Side-chain swaps in a minibinder against a Rieske domain protein

The target is a Rieske domain-containing protein from Myxococcota.

Target sequence: MGTRLVIATTEELPEAEPHLVVHDGVPYCVVKIGGEVKAYVAVCPHKDLAIVPLRLKRGRILCPHHGATFDPGTGKVVDDAGKDVPCGLCKVDVETDHDGLLCIEARKRHRKMLKKKERKRVEQAASKA

Starting binder: PSLSELREIIRAGVRNHMAKGFSKKELKLNEENIVRYILKRNGLSEDLFNDALDFFSKIVDAQ

The predicted pose of the binder on its target:
């Protein structure tokens, strides 16, 4: 099915500060908005390039390649920066238990959202941090 | 806490996560964040992280 990744507790996550998690070369954005945790595959659908580094600009997730922005609460495109951005960010399942332990589910299909070369680049950057 | 006390706290934490359905593979994959969670849950300093992680790894390997 998928791989369970432990992130933190919901309480520990700072409001409106995106957190990067990398698994198998796939970058994930985890962000708390209005007390609710949202997660996305951090890949911009314009050119399927990793959104790394993760930053909010004026409350929006900013793609560093072409400047597209996405709503961190919904993943939808806010400003496509004059490019043809075909869709929002891919949502990722978030699970929280009664202790507040926060997990996301990494799925094999997420690996297909960026090319192998890009996944290797992301993985190498994460391991060298 | 003494190192013996820390070890038993980590052992209890491993058992708690196994009761939540974490497999040995999942415990190893997530070991750092689980250890941080255990320390925070027990009001323990992050200075204990390396000792706690070493205990966690050895306890999980023995499962």

All structures here, and the effect of every swap, are inferred from computer predictions rather than measured.

What happens when the binder's second helix takes two conservative swaps, Leu29 to Ile and Lys40 to Arg?

Result: The pair is predicted to be advantageous, and this design becomes the template, the basis for further swaps. Ile29 keeps leucine's contact with target His23 but trades target Leu5 for Thr3. Arg40, like lysine, lies against target Glu12 and forms a salt bridge with it. Either swap could account for the gain.

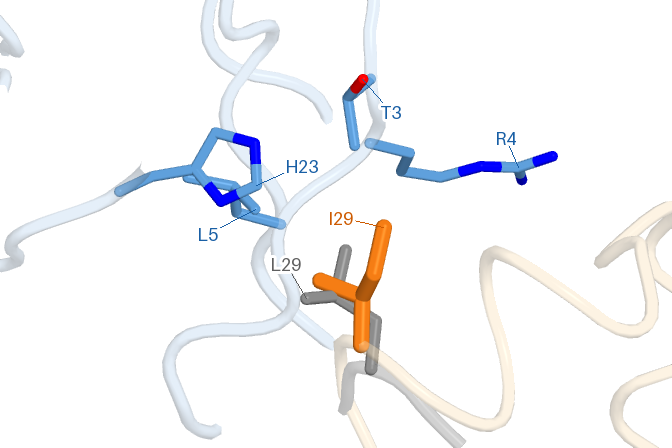
Leu29 to Ile, with the old side chain gray, the new one orange, and target Thr3, Arg4, Leu5 and His23 blue. These views use one predicted model apiece and draw its polar contacts as dashes; the discussion ignores those that don't recur across predictions.

How does the template respond to Phe22 to Leu, Glu26 to Lys and Arg40 to Ile?

Result: It ranks far worse, and the swaps are dropped. In the template, Phe22 reaches from a loop to target Arg4, Val6 and Leu101, while Glu26 and Arg40 pair with target Arg4 and Glu12. The variant cannot be placed reliably, but reversing one charge and removing another probably costs both salt bridges.

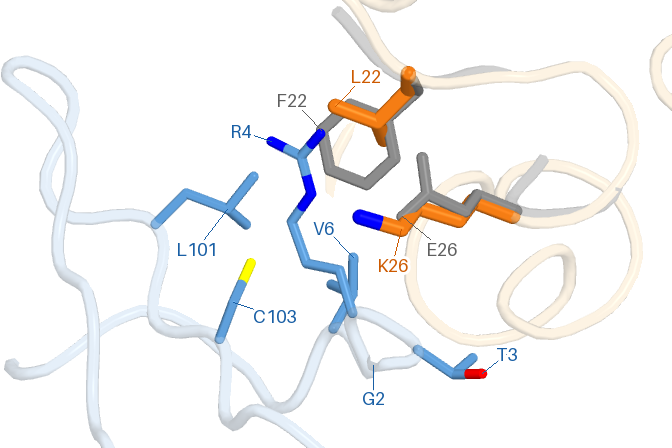
Phe22 to Leu and Glu26 to Lys, overlaid on the template's pose near target Arg4, Val6 and Leu101.

What about Glu26 to Leu, Ile29 to His and Arg40 to Tyr?

Result: Predicted binding is greatly reduced, so the template stays. No dependable complex emerges. Uncharged leucine and tyrosine cannot recreate the salt bridges to target Arg4 and Glu12, and histidine may fit differently against target Thr3 and His23.

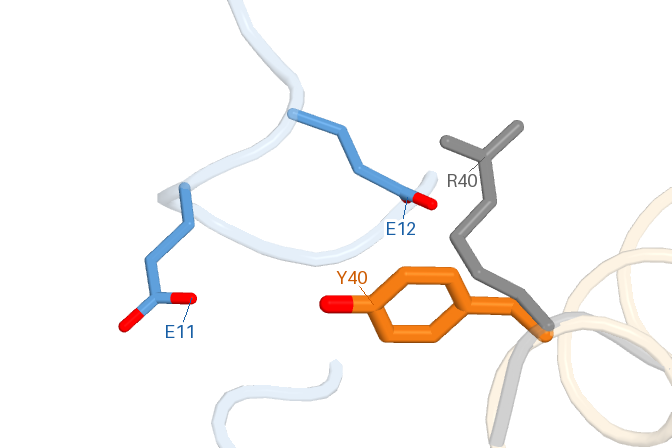
Arg40 to Tyr, overlaid on the template's pose beside target Glu11 and Glu12.

What follows from Asn30 to Val with Tyr37 to Ile?

Result: This step scores far below the template and is discarded. Asn30 hydrogen-bonds to the backbone of target Arg4 and Val6, which valine's hydrocarbon side chain cannot do. Isoleucine may also lack tyrosine's reach to target Thr9 and Leu101, though the variant's placement is too uncertain to tell.

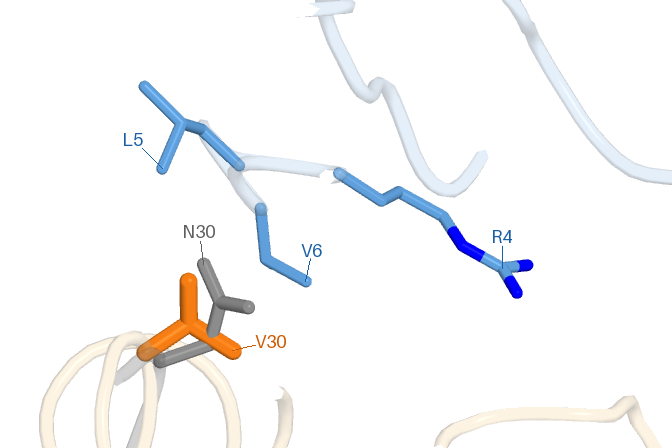
Asn30 to Val, overlaid on the template's pose by target Arg4, Leu5 and Val6.

How do Gly21 to His and Phe22 to Tyr, both in the loop, fare alongside Glu26 to Lys?

Result: They are predicted to be very damaging and are left behind, with no trustworthy pose. Gly21 makes a backbone hydrogen bond to target Arg4, perhaps helped by glycine's flexibility. Tyrosine adds a hydroxyl to a ring that meets hydrophobic residues, and Lys26 may repel that same arginine.

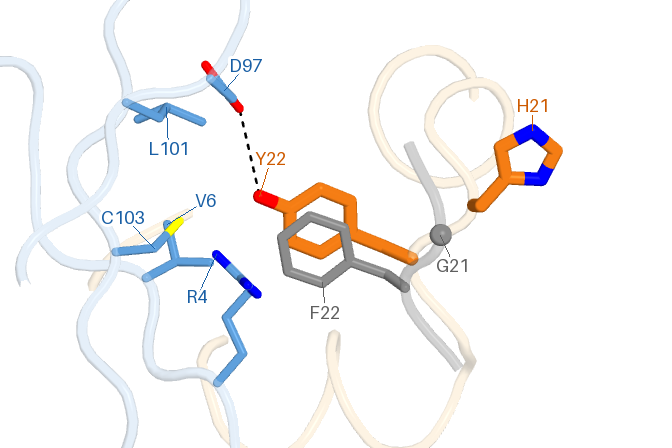
Phe22 to Tyr and Gly21 to His, with target Arg4, Val6, Asp97 and Leu101.

Where do Asn30 to Leu and Arg41 to Met leave the binder?

Result: It ranks much worse, and neither swap is kept. Its position on the target is unresolved. Both replacements are roughly the right size but nonpolar, so they presumably forfeit Asn30's hydrogen bonds to the target backbone and Arg41's salt bridge with target Asp99.

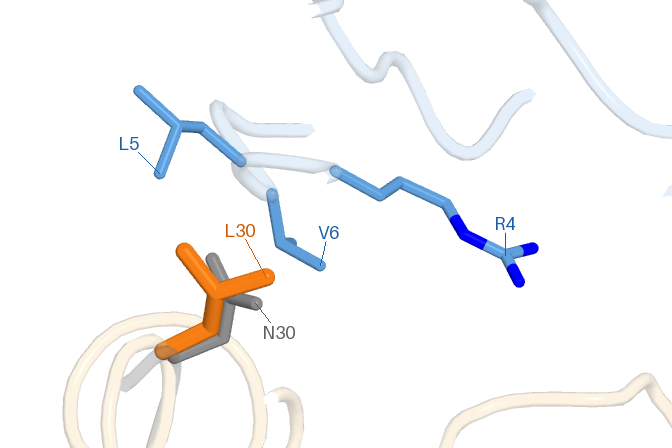
Asn30 to Leu, overlaid on the template's pose by target Arg4, Leu5 and Val6.

What is the effect of Ile34 to Phe with Arg40 to Ala?

Result: The pair is predicted to be strongly deleterious, and the template stands. Ile34 rests on target Val6, where a ring might crowd the interface, and alanine has no charge to offer target Glu12. Without a reliable pose, both explanations are tentative.

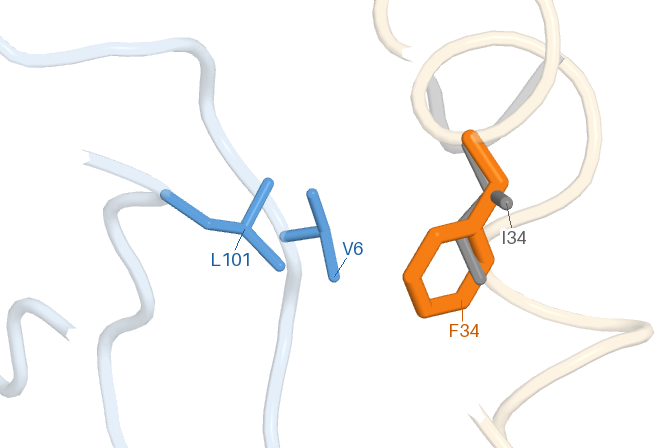
Ile34 to Phe, with target Val6 and Leu101.

What comes of Asn16 to Glu and His17 to Met in the first helix, plus Glu32 to Arg in the second?

Result: Predicted binding is greatly improved, and all three swaps enter the template. His17 only grazes target Leu101, whereas Met17 settles against it, a flexible nonpolar chain meeting a hydrophobic partner. That is a plausible source of the gain, but no variant isolates it. Binder positions 16 and 32 make no lasting target contact before or after, yet could matter through charge or helix stability.

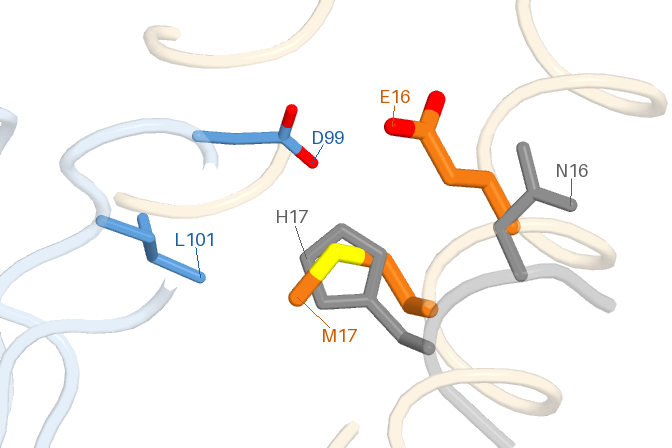
His17 to Met and Asn16 to Glu, with target Asp99 and Leu101.

How does this template take Lys20 to Asn, Glu26 to Asp and Arg40 to Gln?

Result: The variant scores far below it and is set aside. Lys20's salt bridges to target Asp97 and Asp99 give way to a backbone hydrogen bond with target Arg4, while Gly21 loses its own. Asp26 and Gln40 merely brush the former target partners, Arg4 and Glu12. Aspartate keeps the charge but appears too short in this pose.

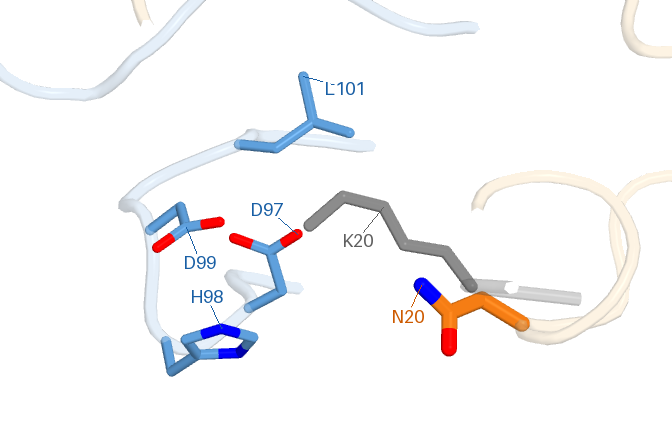
Lys20 to Asn, with target Asp97, His98, Asp99 and Leu101.

And if the swaps are Glu16 to Asp, Phe22 to Arg and Arg40 to Gln?

Result: Predicted binding is sharply reduced, so none is retained. The modelled placement is unreliable. Glu16 has no steady partner to lose, but Arg22 would bring positive charge beside target Arg4 and the nonpolar Val6 and Leu101, and Gln40 cannot form a salt bridge with target Glu12.

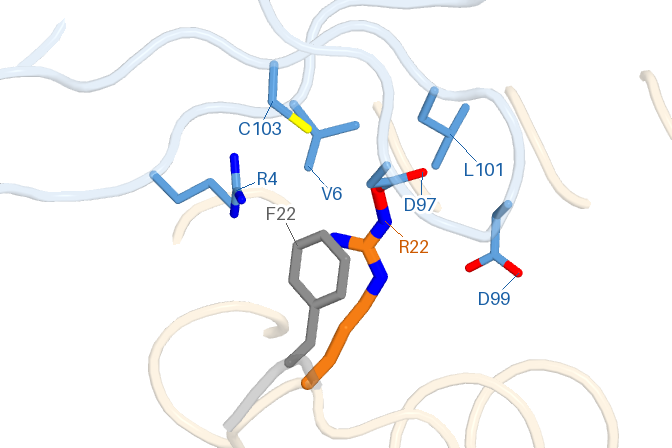
Phe22 to Arg, with target Arg4, Val6, Asp97, Asp99 and Leu101.

What do three modest changes, Phe22 to Tyr, Glu26 to Asp and Asn30 to Asp, add up to?

Result: The design ranks far worse and is not adopted. It docks differently, with Tyr22 and Asp30 against target Cys87, Asp30 bonding to the backbone of target Gly88, and Asp26 pairing with target Arg109. Aspartate lacks asparagine's hydrogen-bond donor, which may help explain why these residues leave target Arg4 and Val6.

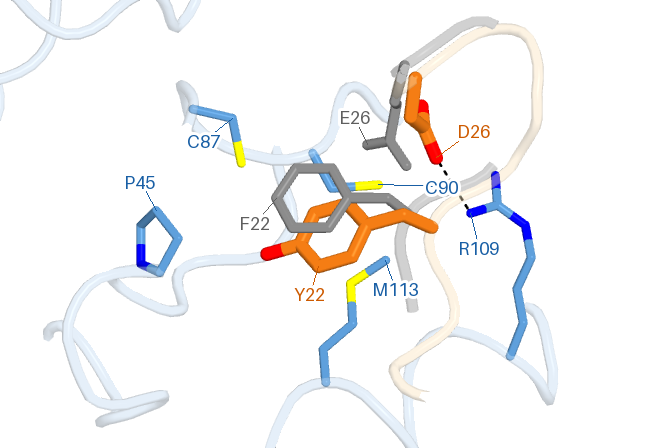
Phe22 to Tyr and Glu26 to Asp, with the binders superimposed near target Cys87 and Arg109.

How about Lys20 to Arg, Phe22 to Ile and Asn33 to Gln?

Result: This step is predicted to be highly damaging, leaving the template unchanged. Arg20 preserves the bridges to target Asp97 and Asp99. Ile22, however, loses target Val6 and Leu101 and hardly reaches Arg4, while Gln33 touches target Val6 without Asn33's hydrogen bond to its backbone. New hydrogen bonds from binder Glu26 and Tyr37 apparently do not compensate.

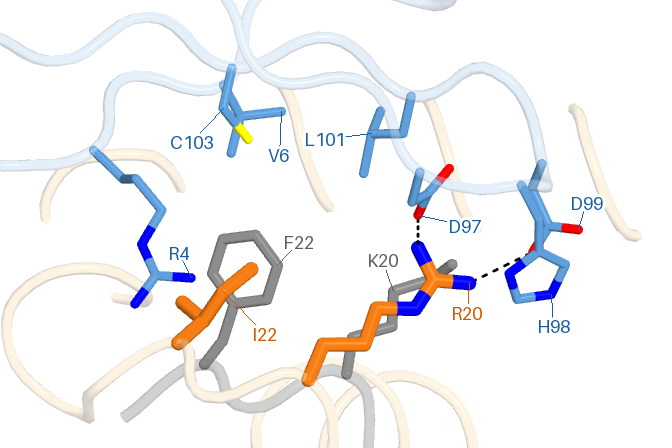
Lys20 to Arg and Phe22 to Ile, with target Arg4, Val6, Asp97, Asp99 and Leu101.

What does Ile34 to Leu do together with Tyr37 to Lys?

Result: The pair scores far below the template and is dropped. Leu34 still meets target Val6, and Lys37 keeps target Leu101 but loses Thr9. Met17 also comes off target Leu101, and Ile29 moves from target Thr3 to His23. Looser packing may be responsible, though these small changes do not fully explain so large a fall.

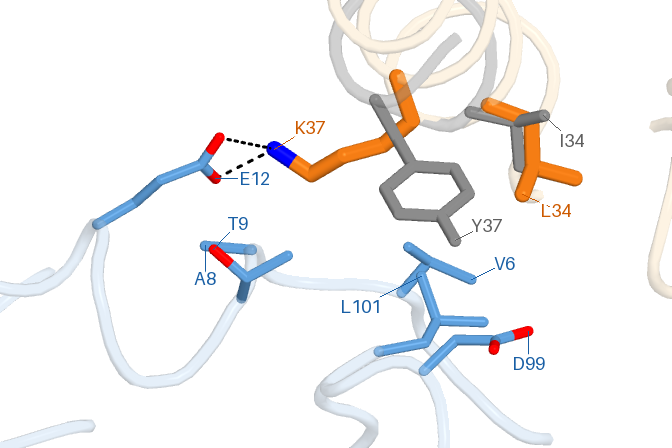
Tyr37 to Lys and Ile34 to Leu, with target Val6, Thr9 and Leu101.

What if the second helix carries Ile29 to Val, Asn33 to Tyr and Tyr37 to Met?

Result: The combination is predicted to be severely deleterious and goes no further. No convincing pose is found. Tyrosine is probably too bulky to reproduce Asn33's bond to the backbone of target Val6, and the smaller Val29 and Met37 may cover less of target Thr3, Thr9 and Leu101.

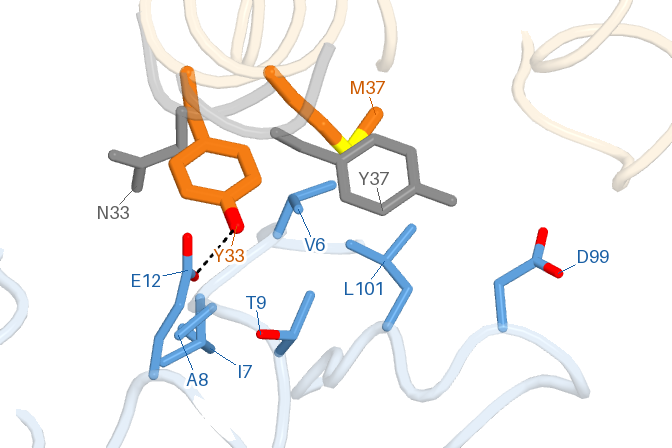
Asn33 to Tyr and Tyr37 to Met, with target Val6, Thr9 and Leu101.

Which way do Glu16 to Arg, Phe22 to Ala and Glu26 to Asp move the prediction?

Result: The variant ranks much worse, and the template holds. In a shifted pose, Arg16 gains a salt bridge to target Glu12 and Asp26 pairs with target Arg4. Of the ring's target contacts, Ala22 retains only Leu101. Lys20 exchanges its bridges to target Asp97 and Asp99 for one to Glu11, and Gly21 loses its backbone bond. New salt bridges need not mean a better design.

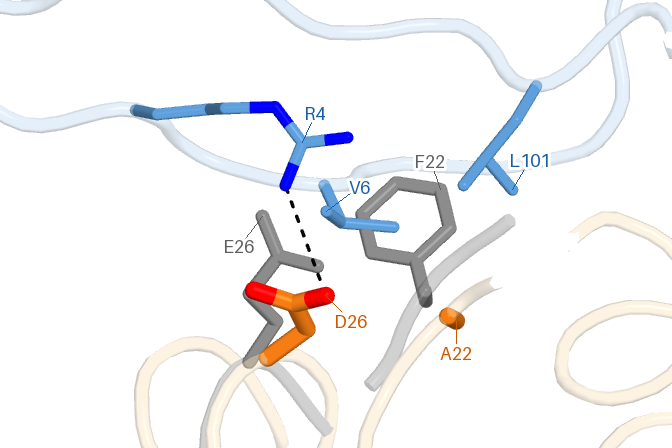
Phe22 to Ala and Glu26 to Asp, with the binders superimposed near target Arg4, Val6 and Leu101.

What happens with Glu16 to Lys, Phe22 to Leu and Glu26 to Lys?

Result: Predicted binding is heavily reduced, and the swaps are rejected. As in the earlier step combining Leu22 and Lys26, the binder finds no dependable position. Here Arg40 is intact and position 16 had no steady contact, which suggests trouble from the lost ring, the reversed charge beside target Arg4, or both.

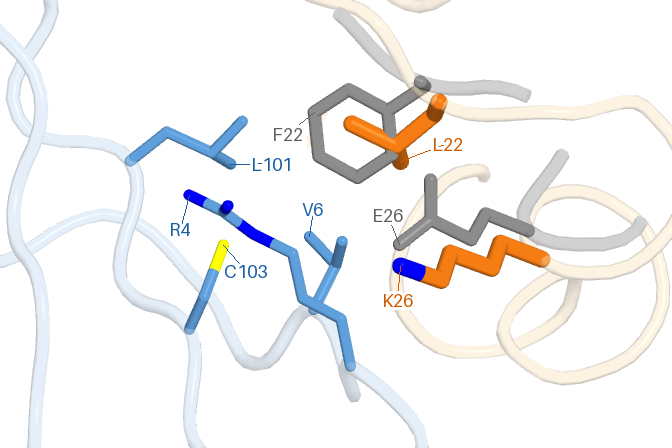
Phe22 to Leu and Glu26 to Lys, with target Arg4, Val6, Leu101 and Cys103.

The best design overall carries Asn16 to Glu, His17 to Met, Leu29 to Ile, Glu32 to Arg and Lys40 to Arg. It ranks far better than the start, and its interface is predicted with confidence.

Final binder: PSLSELREIIRAGVREMMAKGFSKKELKINERNIVRYILRRNGLSEDLFNDALDFFSKIVDAQ

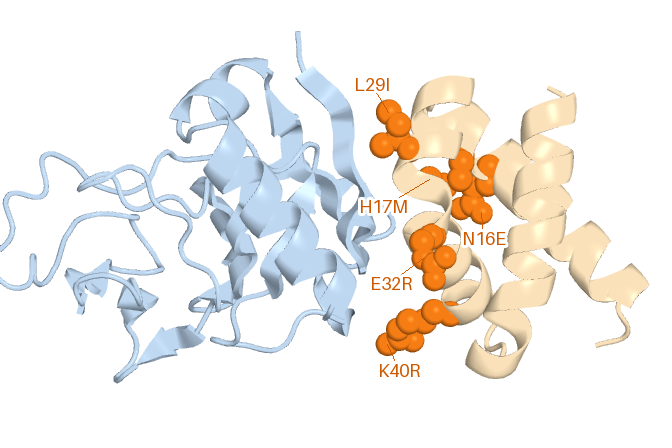
The final complex, with the target pale blue, the binder pale orange, and side chains that differ from the start as orange spheres.

What, then, does this target want? The predictions favor nonpolar cover over target Val6 and Leu101, supplied by the binder's flexible Met17, branched Ile34 and aromatic Phe22 and Tyr37, with Ile29 on target Thr3. They favor short amides, Asn30 and Asn33, to bond with the backbone of the target strand from Arg4 to Val6, joined by Gly21 in the loop. Around these they favor complementary charges: Lys20 with target Asp97 and Asp99, Glu26 with target Arg4, Arg40 with target Glu12, and Arg41 with target Asp99.

The predictions disfavor designs that replace either aromatic residue or either asparagine, even with close relatives, or that shorten Glu26 or remove or reverse the paired charges. Because every step combines swaps, the support for this overall pattern is firmer than for any single position.